Engineer: The target is a DUF732 domain-containing protein from Mycobacterium sp. 1465703.0, possibly just one domain of it: MEYVYDVMVRRHYNFANPDEAVKYGYGICDNLRGNASYAQIMGDVKRDVMPNDEFAANYLVSYAVNLLCPAQIWQLRNSAAGYQPPAQ

The starting nanobody is: QVQLVESGGGLVQAGGSLTLSCVASGRTDSTYAMGWFRQAPGKEREFVAAIRRYSGITNYADSVKGRFTISRDDAKNTVYLQMNSLKPEETAVYYCAASNSIRIGRTPEDYDYWGQGTQVTVSS

Predicted starting complex, target first:
């Protein structure tokens, strides 16, 4: 699964195993389907996963949505349009 | 605001079966996972099982795998816990919980909403 490769091998997020990475990715998808905003999802990801800088968090969210729930890409992009990273 | 109401608890003999139900109401559109915890007298609340709302991905405590099944009926906003081959040590108050988090948590702190609990008593 390309998602597992990108998340576990290419980017080395701190998931304990591939099953946990996949479950988390579908969690991003479920929250997006429930109308969580990009800002909310980014905030949760930065709390839950390392590395958690803005780029790392965005890559994980992007991998999950593009690879696990591509039908929801439009929701992600729409809510991201006004996003401003936290000042820190 | 989400209200969770459990039902289906009661007395059952060891080796028996019981089905718990949890009905969610209120602003349920942001409850992305629902699950069950249990608390025996003098013990901490422990994770039993959880299911994600849309993907249907499940997670079980090791002690219940193969004996318990969590499922959901989206039309009724209801989650079920089918408990088979019950053991006396599974006597506890069972709590329904719901989360708006991405992660399926295994600790009470991961869940945002809680029911009042339903007693399950397994006699030997």
């Amino acid at each position: 699964m390309e998602y597992v490769y990108d998340v576990m091998v290419r980017r080395h997020y701190n998931f304990a195993n591939p099953d946990e990475a996949v479950k988390y990715g579908y969690g991003i998808c479920d929250n997006l389907r429930g109308n969580a905003s990009y800002a909310q999802i980014m905030g949760d990801v930065k709390r839950d996963v390392m590395p958690n800088d803005e780029f790392a968090a965005n890559y994980l969210v992007s991998y999950a949505v593009n690879l696990l729930c591509p039908a929801q890409i439009w929701q992600l992009r729409n809510s991201a349009a006004g996003y401003q990273p936290p000042a820190q | 605001q989400v209200q969770l109401v459990e039902s289906g608890g009661g007395l059952v003999q060891a080796g028996g079966s019981l089905t718990l139900s949890c009905v969610a109401s209120g602003r349920t559109d942001s409850t992305y996972a629902m699950g069950w915890f249990r608390q025996a007298p003098g013990k901490e609340r422990e994770f039993v099982a959880a299911i994600r709302r849309y993907s249907g991905i499940t997670n079980y405590a090791d002690s219940v795998k193969g004996r318990f099944t969590i499922s959901r009926d989206d039309a009724k906003n209801t989650v079920y816990l089918q408990m088979n081959s019950l053991k006396p040590e599974e006597t506890a108050v069972y709590y329904c919980a719901a989360s708006n988090s991405i992660r399926i948590g295994r600790t009470p702190e991961d869940y945002d909403y809680w029911g009042q609990g339903t007693q399950v008593t397994v006699s030997s």

Where do they meet?

Analyst: On a mostly helical patch of the target, from Lys23 to Asp48. The nanobody's CDR2 gathers around target Asp30, CDR1 rests near Gly34, and CDR3 reaches Tyr24, Ile28 and Asp44. Numbering is sequential along each chain, not by an antibody scheme. All structures and outcomes here are computed, not measured. Mutated residues are always the nanobody's, and their contacts are the target's.

Engineer: Take histidine in place of Arg52 and phenylalanine in place of Tyr54, in CDR2. Arg52 touches Gly27, salt-bridges Asp30 and hydrogen-bonds to Asn31; Tyr54 lies against Asp30, Arg33 and Gly34. What would you expect for binding?

Analyst: Probably weaker, by prediction, and no reliable pose emerges. Histidine may be too short to reproduce arginine's contacts, though the lost tyrosine hydroxyl could also matter.

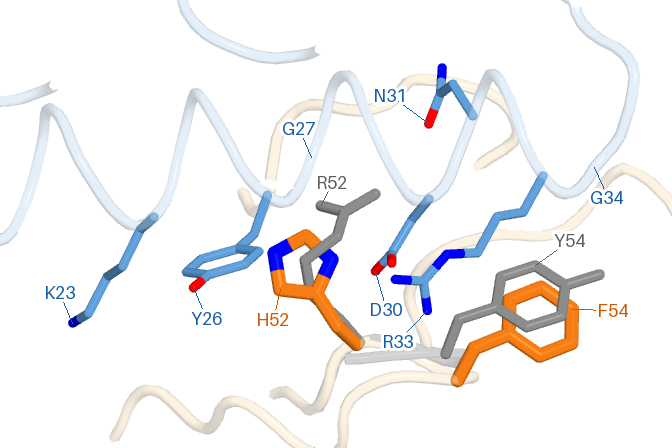
His52 and Phe54 overlaid on the earlier pose near Asp30 and Asn31, with old side chains gray, new ones orange and target residues blue. These views use one predicted model apiece and draw its polar contacts as dashes; the text follows the consensus of the predictions, so the two can differ.

Engineer: Quick check on threonine in place of Ser55 and valine in place of Thr58: gain, loss or wash? Ser55 hydrogen-bonds to Asp30 through backbone and side chain; Thr58 grazes Lys23.

Analyst: A large predicted loss, with the placement uncertain. Threonine keeps the hydroxyl, but its methyl might crowd the approach to Asp30.

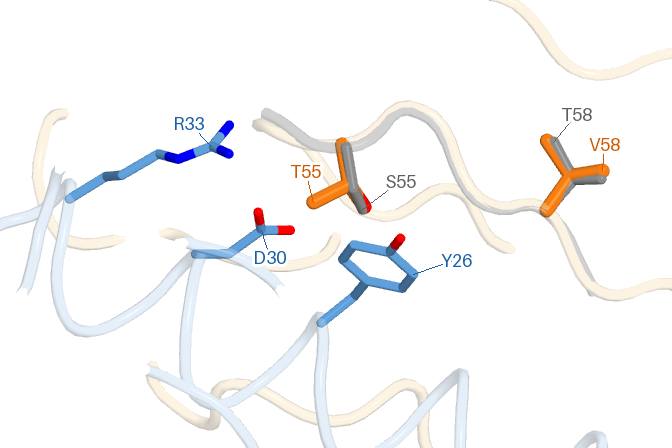
Thr55 and Val58 overlaid on the earlier pose, with Tyr26, Asp30 and Arg33.

Engineer: In CDR1, Asp29 brushes Gly34, and Tyr32 rests on Asn31 and Gly34. Tyrosine in place of Asp29 and glycine in place of Tyr32: good idea or bad?

Analyst: Bad; predicted binding drops sharply, and the docking is unresolved. Removing the ring that covers Gly34 is a plausible cause.

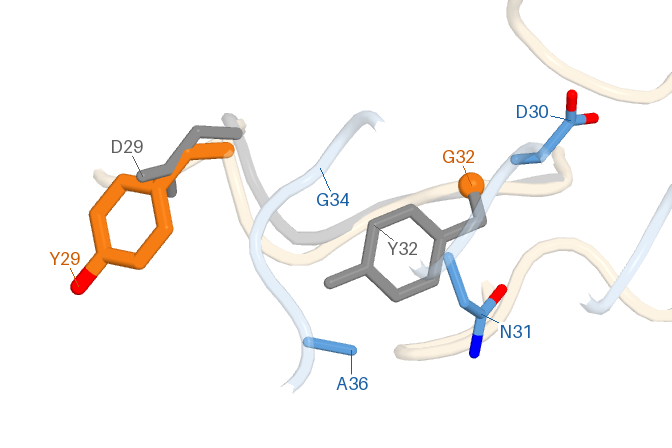
Tyr29 and Gly32 overlaid on the earlier pose, near Asn31 and Gly34.

Engineer: What should leucine in place of Arg52, lysine in place of Tyr54 and threonine in place of Asn100 do? The first two flank Asp30; Asn100, in CDR3, makes a backbone hydrogen bond to Asn31.

Analyst: Weaken binding greatly, the prediction says, leaving no dependable pose. Contacts change in two loops at once, so I cannot single out a cause.

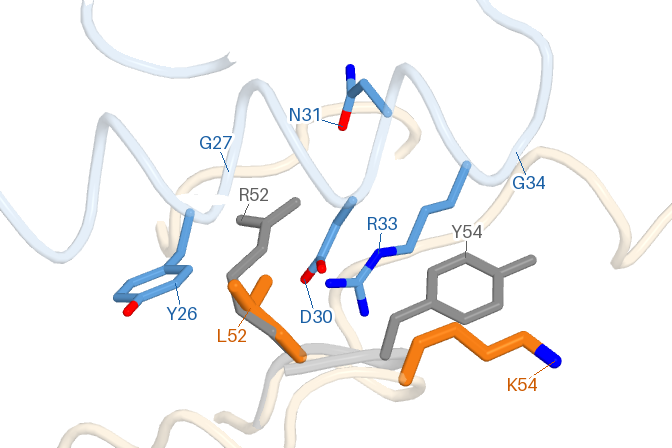
Leu52 and Lys54 overlaid on the earlier pose, near Asp30 and Arg33.

Engineer: Gain or loss for phenylalanine in place of Arg53, tryptophan in place of Tyr54 and aspartate in place of Ser55? All three meet Asp30, Arg53 only faintly.

Analyst: A predicted loss, without a settled pose. Removing a positive charge and adding a negative one beside Asp30 probably makes the loop less complementary.

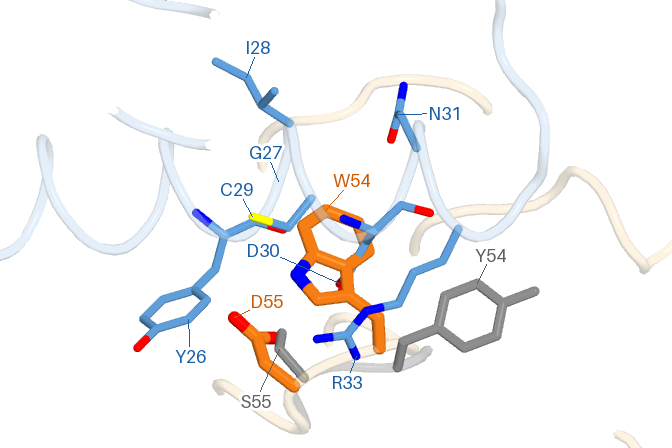
Trp54 and Asp55 overlaid on the earlier pose, near Asp30 and Arg33.

Engineer: In CDR3, Ser101 skims Asn31 and Ile104 has no lasting contact. Is glycine in place of Ser101, with leucine in place of Ile104, a good idea?

Analyst: Yes; predicted affinity rises greatly, making this variant the running best. Gly101 only brushes Asn31 and Asp44, and Leu104 still lacks a steady partner. Elsewhere, nanobody Thr58 gains a backbone hydrogen bond to Lys23, although nanobody Arg106 brings a like charge near that lysine. Perhaps the loop settles differently, since the mutated residues' own contacts explain little.

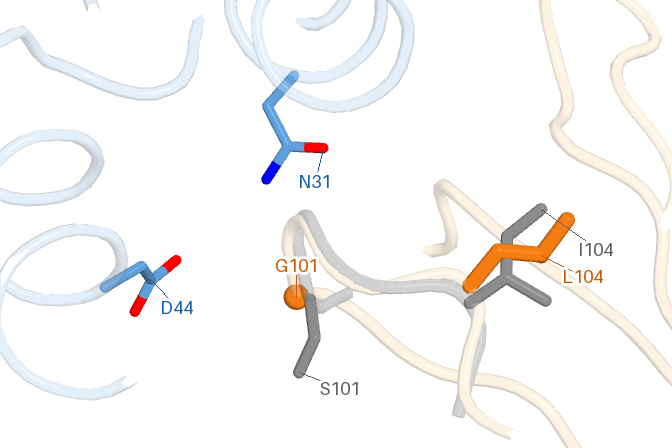
Gly101 and Leu104, with target Asn31 and Asp44.

Engineer: What do you expect from glutamine in place of Asn59 and leucine in place of Ile102? Asn59 touches and hydrogen-bonds to Lys23; Ile102 nestles among Tyr24, Gly27, Ile28, Asn31, Ile41 and Asp44.

Analyst: Weaker predicted binding. Gln59 keeps its contacts, but Leu102 gives up Gly27 and Ile41 while reaching Val45, and nanobody Thr58 loses its bond to Lys23. Isoleucine's branching may fit this hollow better, though neither mutation is isolated.

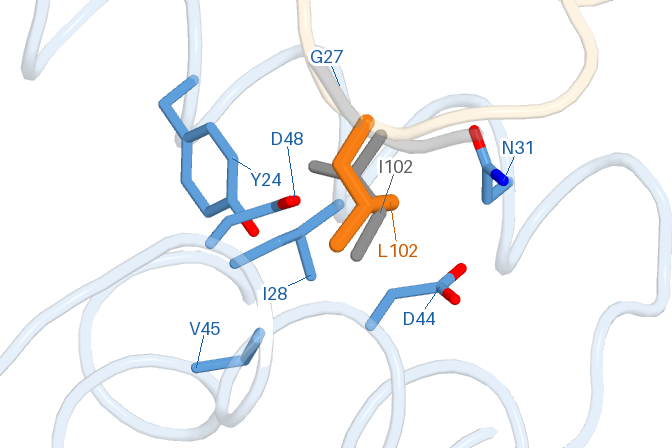
Leu102 among Tyr24, Ile28, Asp44 and Val45.

Engineer: Lysine in place of Arg52, the salt-bridge partner of Asp30, and glutamate in place of Gly101, which grazes Asn31 and Asp44: gain, loss or wash?

Analyst: A heavy computed loss, with no trustworthy pose. Keeping a positive charge at 52 does not rescue the pair, and glutamate may be repelled by Asp44.

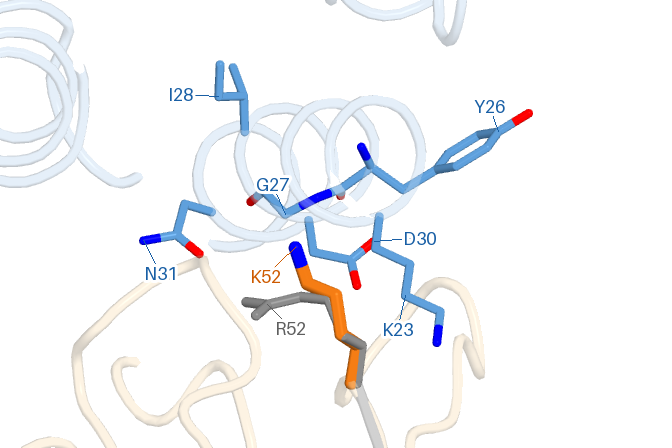
Lys52 overlaid on the earlier pose, near Gly27, Asp30 and Asn31.

Engineer: Tyr32 now covers Asn31, Gly34 and Ala36 and hydrogen-bonds to Gly34's backbone, while Arg52 and Ser55 hold Asp30. Arginine in place of Tyr32, histidine in place of Arg52 and threonine in place of Ser55: good or bad?

Analyst: Bad; expected binding falls steeply, and the arrangement is unclear. Three contact residues change together, so the damage could be shared.

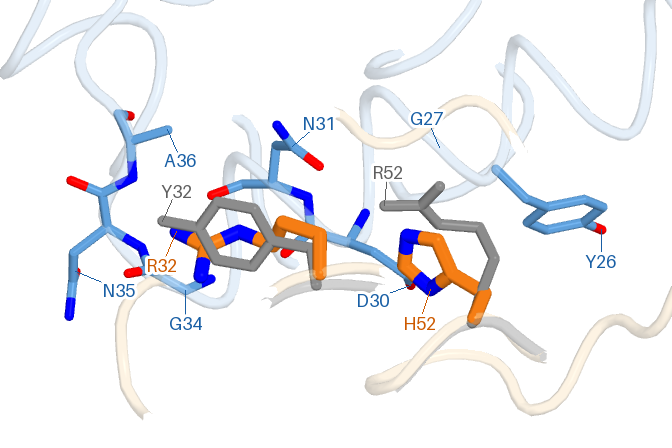
Arg32 and His52 overlaid on the earlier pose, near Asp30 and Gly34.

Engineer: What would leucine in place of Arg52 and lysine in place of Tyr54 do now? Arg52 still meets Gly27, Asp30 and Asn31, and Tyr54 meets Asp30, Arg33 and Gly34.

Analyst: Strengthen predicted binding, so this becomes the running best. Leu52 lies against Tyr26 and Gly27. Lys54 touches Asp30 and Arg33, with a backbone hydrogen bond to Asp30. Nanobody Tyr32 also reaches Asp30, and nanobody Arg106 is no longer close to Lys23. So the salt bridge is dispensable: nonpolar packing may compensate, while lysine keeps a positive charge nearby. The same pair fares badly alongside Thr100 in the starting design, which implicates that threonine or the older CDR3.

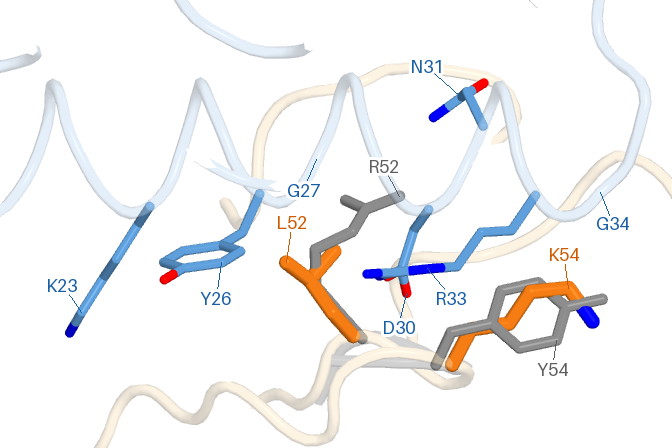
Leu52 and Lys54 beside Tyr26, Gly27, Asp30 and Arg33.

Engineer: Quick check: asparagine in place of Tyr32, alanine in place of Leu52 and leucine in place of Gly101? They currently meet the Gly34 area, Tyr26 and Gly27, and, lightly, Asn31 and Asp44, respectively.

Analyst: A large modelled loss, and no credible pose. Two packing residues shrink while bulk appears where there may be little room.

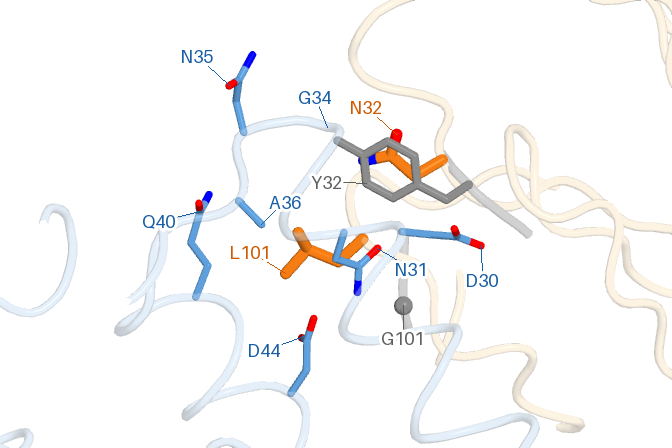
Asn32 and Leu101, with Asn31, Gly34 and Asp44.

Engineer: Is valine in place of Leu52, with aspartate in place of Asn100, a good idea? Leu52 leans on Tyr26 and Gly27; Asn100 now only brushes Asn31 and Asp44.

Analyst: No; predicted affinity drops a long way, with the orientation in doubt. Valine may fall short of Tyr26, and aspartate puts a like charge near Asp44.

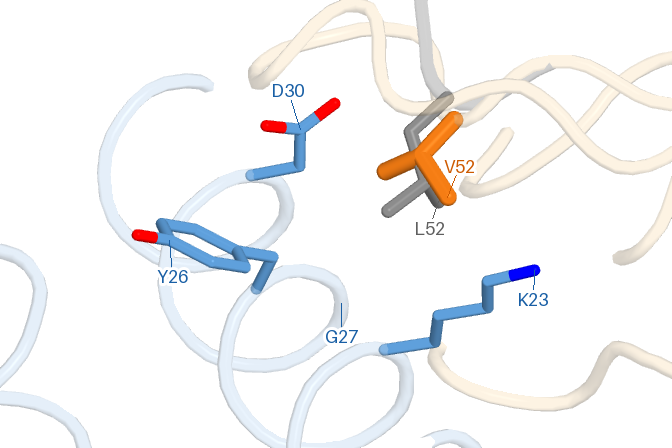
Val52 overlaid on the earlier pose, near Tyr26 and Gly27.

Engineer: What about phenylalanine in place of Tyr32, valine in place of Leu52 and histidine in place of Gly101? Tyr32 bonds to Gly34's backbone, Leu52 touches Tyr26, and Gly101 skims Asp44.

Analyst: Much weaker binding is expected, and no firm pose results. Phenylalanine keeps the ring without the hydrogen-bonding hydroxyl, but a shorter residue at 52 or crowding at 101 could equally be responsible.

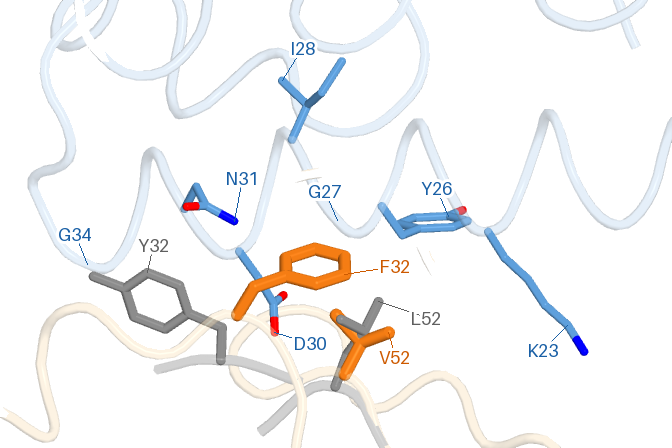
Phe32 and Val52 overlaid on the earlier pose, near Tyr26 and Gly34.

Engineer: Gain or loss for alanine in place of Tyr32, asparagine in place of Lys54 and tyrosine in place of Ile102? Tyr32 covers Gly34, Lys54 meets Asp30 and Arg33, and Ile102 contacts Tyr24, Gly27, Ile28 and Asp44.

Analyst: A major predicted loss, with no convincing placement. All three loops are disturbed, and tyrosine may be too large for isoleucine's hollow.

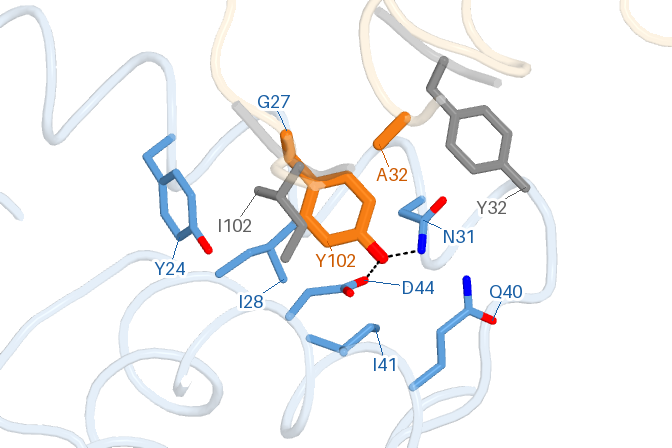
Tyr102 and Ala32, with Tyr24, Ile28, Asn31 and Asp44.

Engineer: Nanobody Thr31 and Ala33, in CDR1, have no persistent contacts, and Asn100 grazes Asn31 and Asp44. Isoleucine in place of both Thr31 and Ala33, plus arginine in place of Asn100: good or bad?

Analyst: Good; predicted affinity rises, and the running best takes all three. Neither isoleucine holds a contact, and Arg100 merely brushes the same two residues. Nanobody Tyr32 even stops packing against Asp30, as does Asn59 against Lys23. The contacts do not explain the gain; loop support or long-range attraction to Asp44 is only a guess.

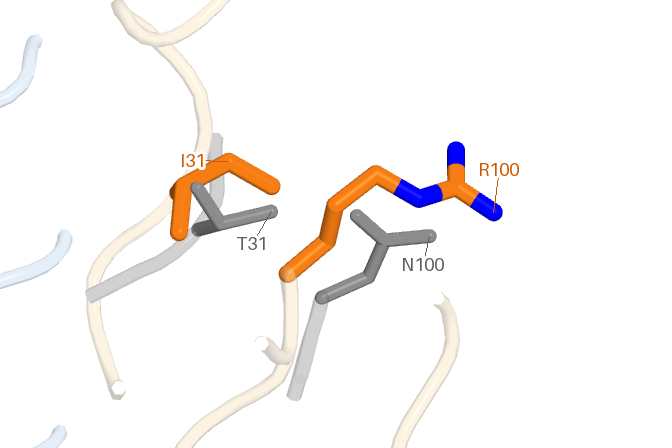
Arg100 and Ile31 of the nanobody, with no target residue close enough to draw.

Engineer: What would you expect from tyrosine in place of Ser55 and lysine in place of Ile102? Ser55 still hydrogen-bonds to Asp30, and Ile102 sits against Tyr24 and Ile28.

Analyst: Far weaker predicted binding, with the pose undetermined. Tyrosine probably overfills serine's spot, and lysine brings charge into a largely nonpolar hollow.

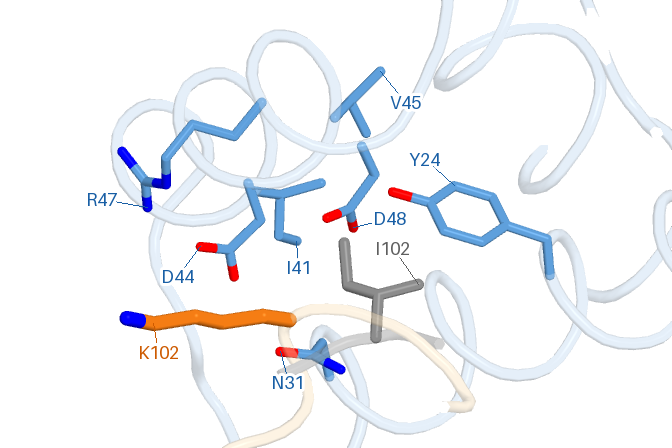
Lys102 overlaid on the earlier pose, near Tyr24, Ile41 and Asp44.

Engineer: Tryptophan in place of Ile57, which rests on Lys23 and Tyr26, and histidine in place of Arg100, which skims Asn31 and Asp44: gain, loss or wash?

Analyst: A large predicted loss, with no reliable docking. Tryptophan may be too bulky there, and histidine gives up most of the positive charge.

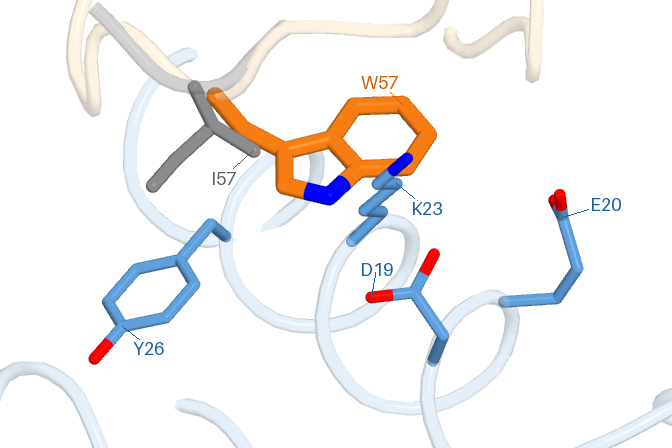
Trp57 overlaid on the earlier pose, near Lys23 and Tyr26.

Engineer: Which design comes out best overall?

Analyst: The one carrying Ile31, Ile33, Leu52, Lys54, Arg100, Gly101 and Leu104. Its interface is confidently modelled, and its predicted binding is far better than at the start: QVQLVESGGGLVQAGGSLTLSCVASGRTDSIYIMGWFRQAPGKEREFVAAILRKSGITNYADSVKGRFTISRDDAKNTVYLQMNSLKPEETAVYYCAASRGIRLGRTPEDYDYWGQGTQVTVSS

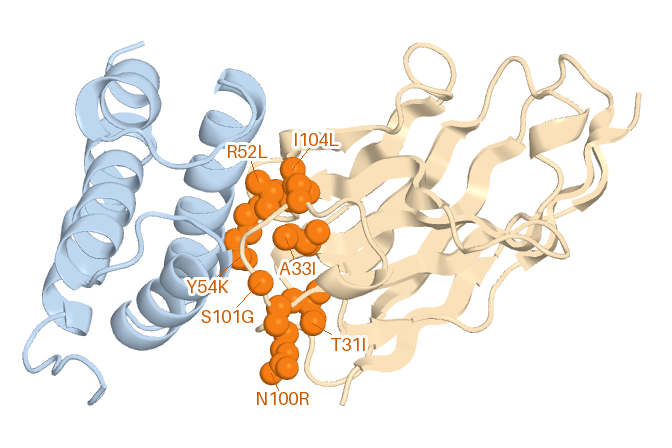
The final complex, with the target pale blue, the nanobody pale orange and mutated side chains as orange spheres.

Engineer: So what does this target want from a binder?

Analyst: The predictions favor medium-sized aliphatic side chains on the helical face: Ile102 against target Tyr24, Gly27 and Ile28, and Leu52 and Ile57 against target Tyr26. Around target Asp30, they favor small, hydrogen-bonding Ser55 and the backbone bond from Lys54. Tyr32 covers target Asn31 and Gly34, while Gly101 offers a backbone bond to Asn31. At the edges, Thr58 and Asn59 hydrogen-bond to target Lys23, which Leu104 also touches, and Arg103 meets target Tyr24 and Asp48.

They disfavor acidic residues near target Asp30 or Asp44, extra bulk at nanobody positions 55, 57 and 101, anything shorter than leucine at 52, and replacing Tyr32 or Ile102. Every variant combines mutations, so each single-position preference remains an inference.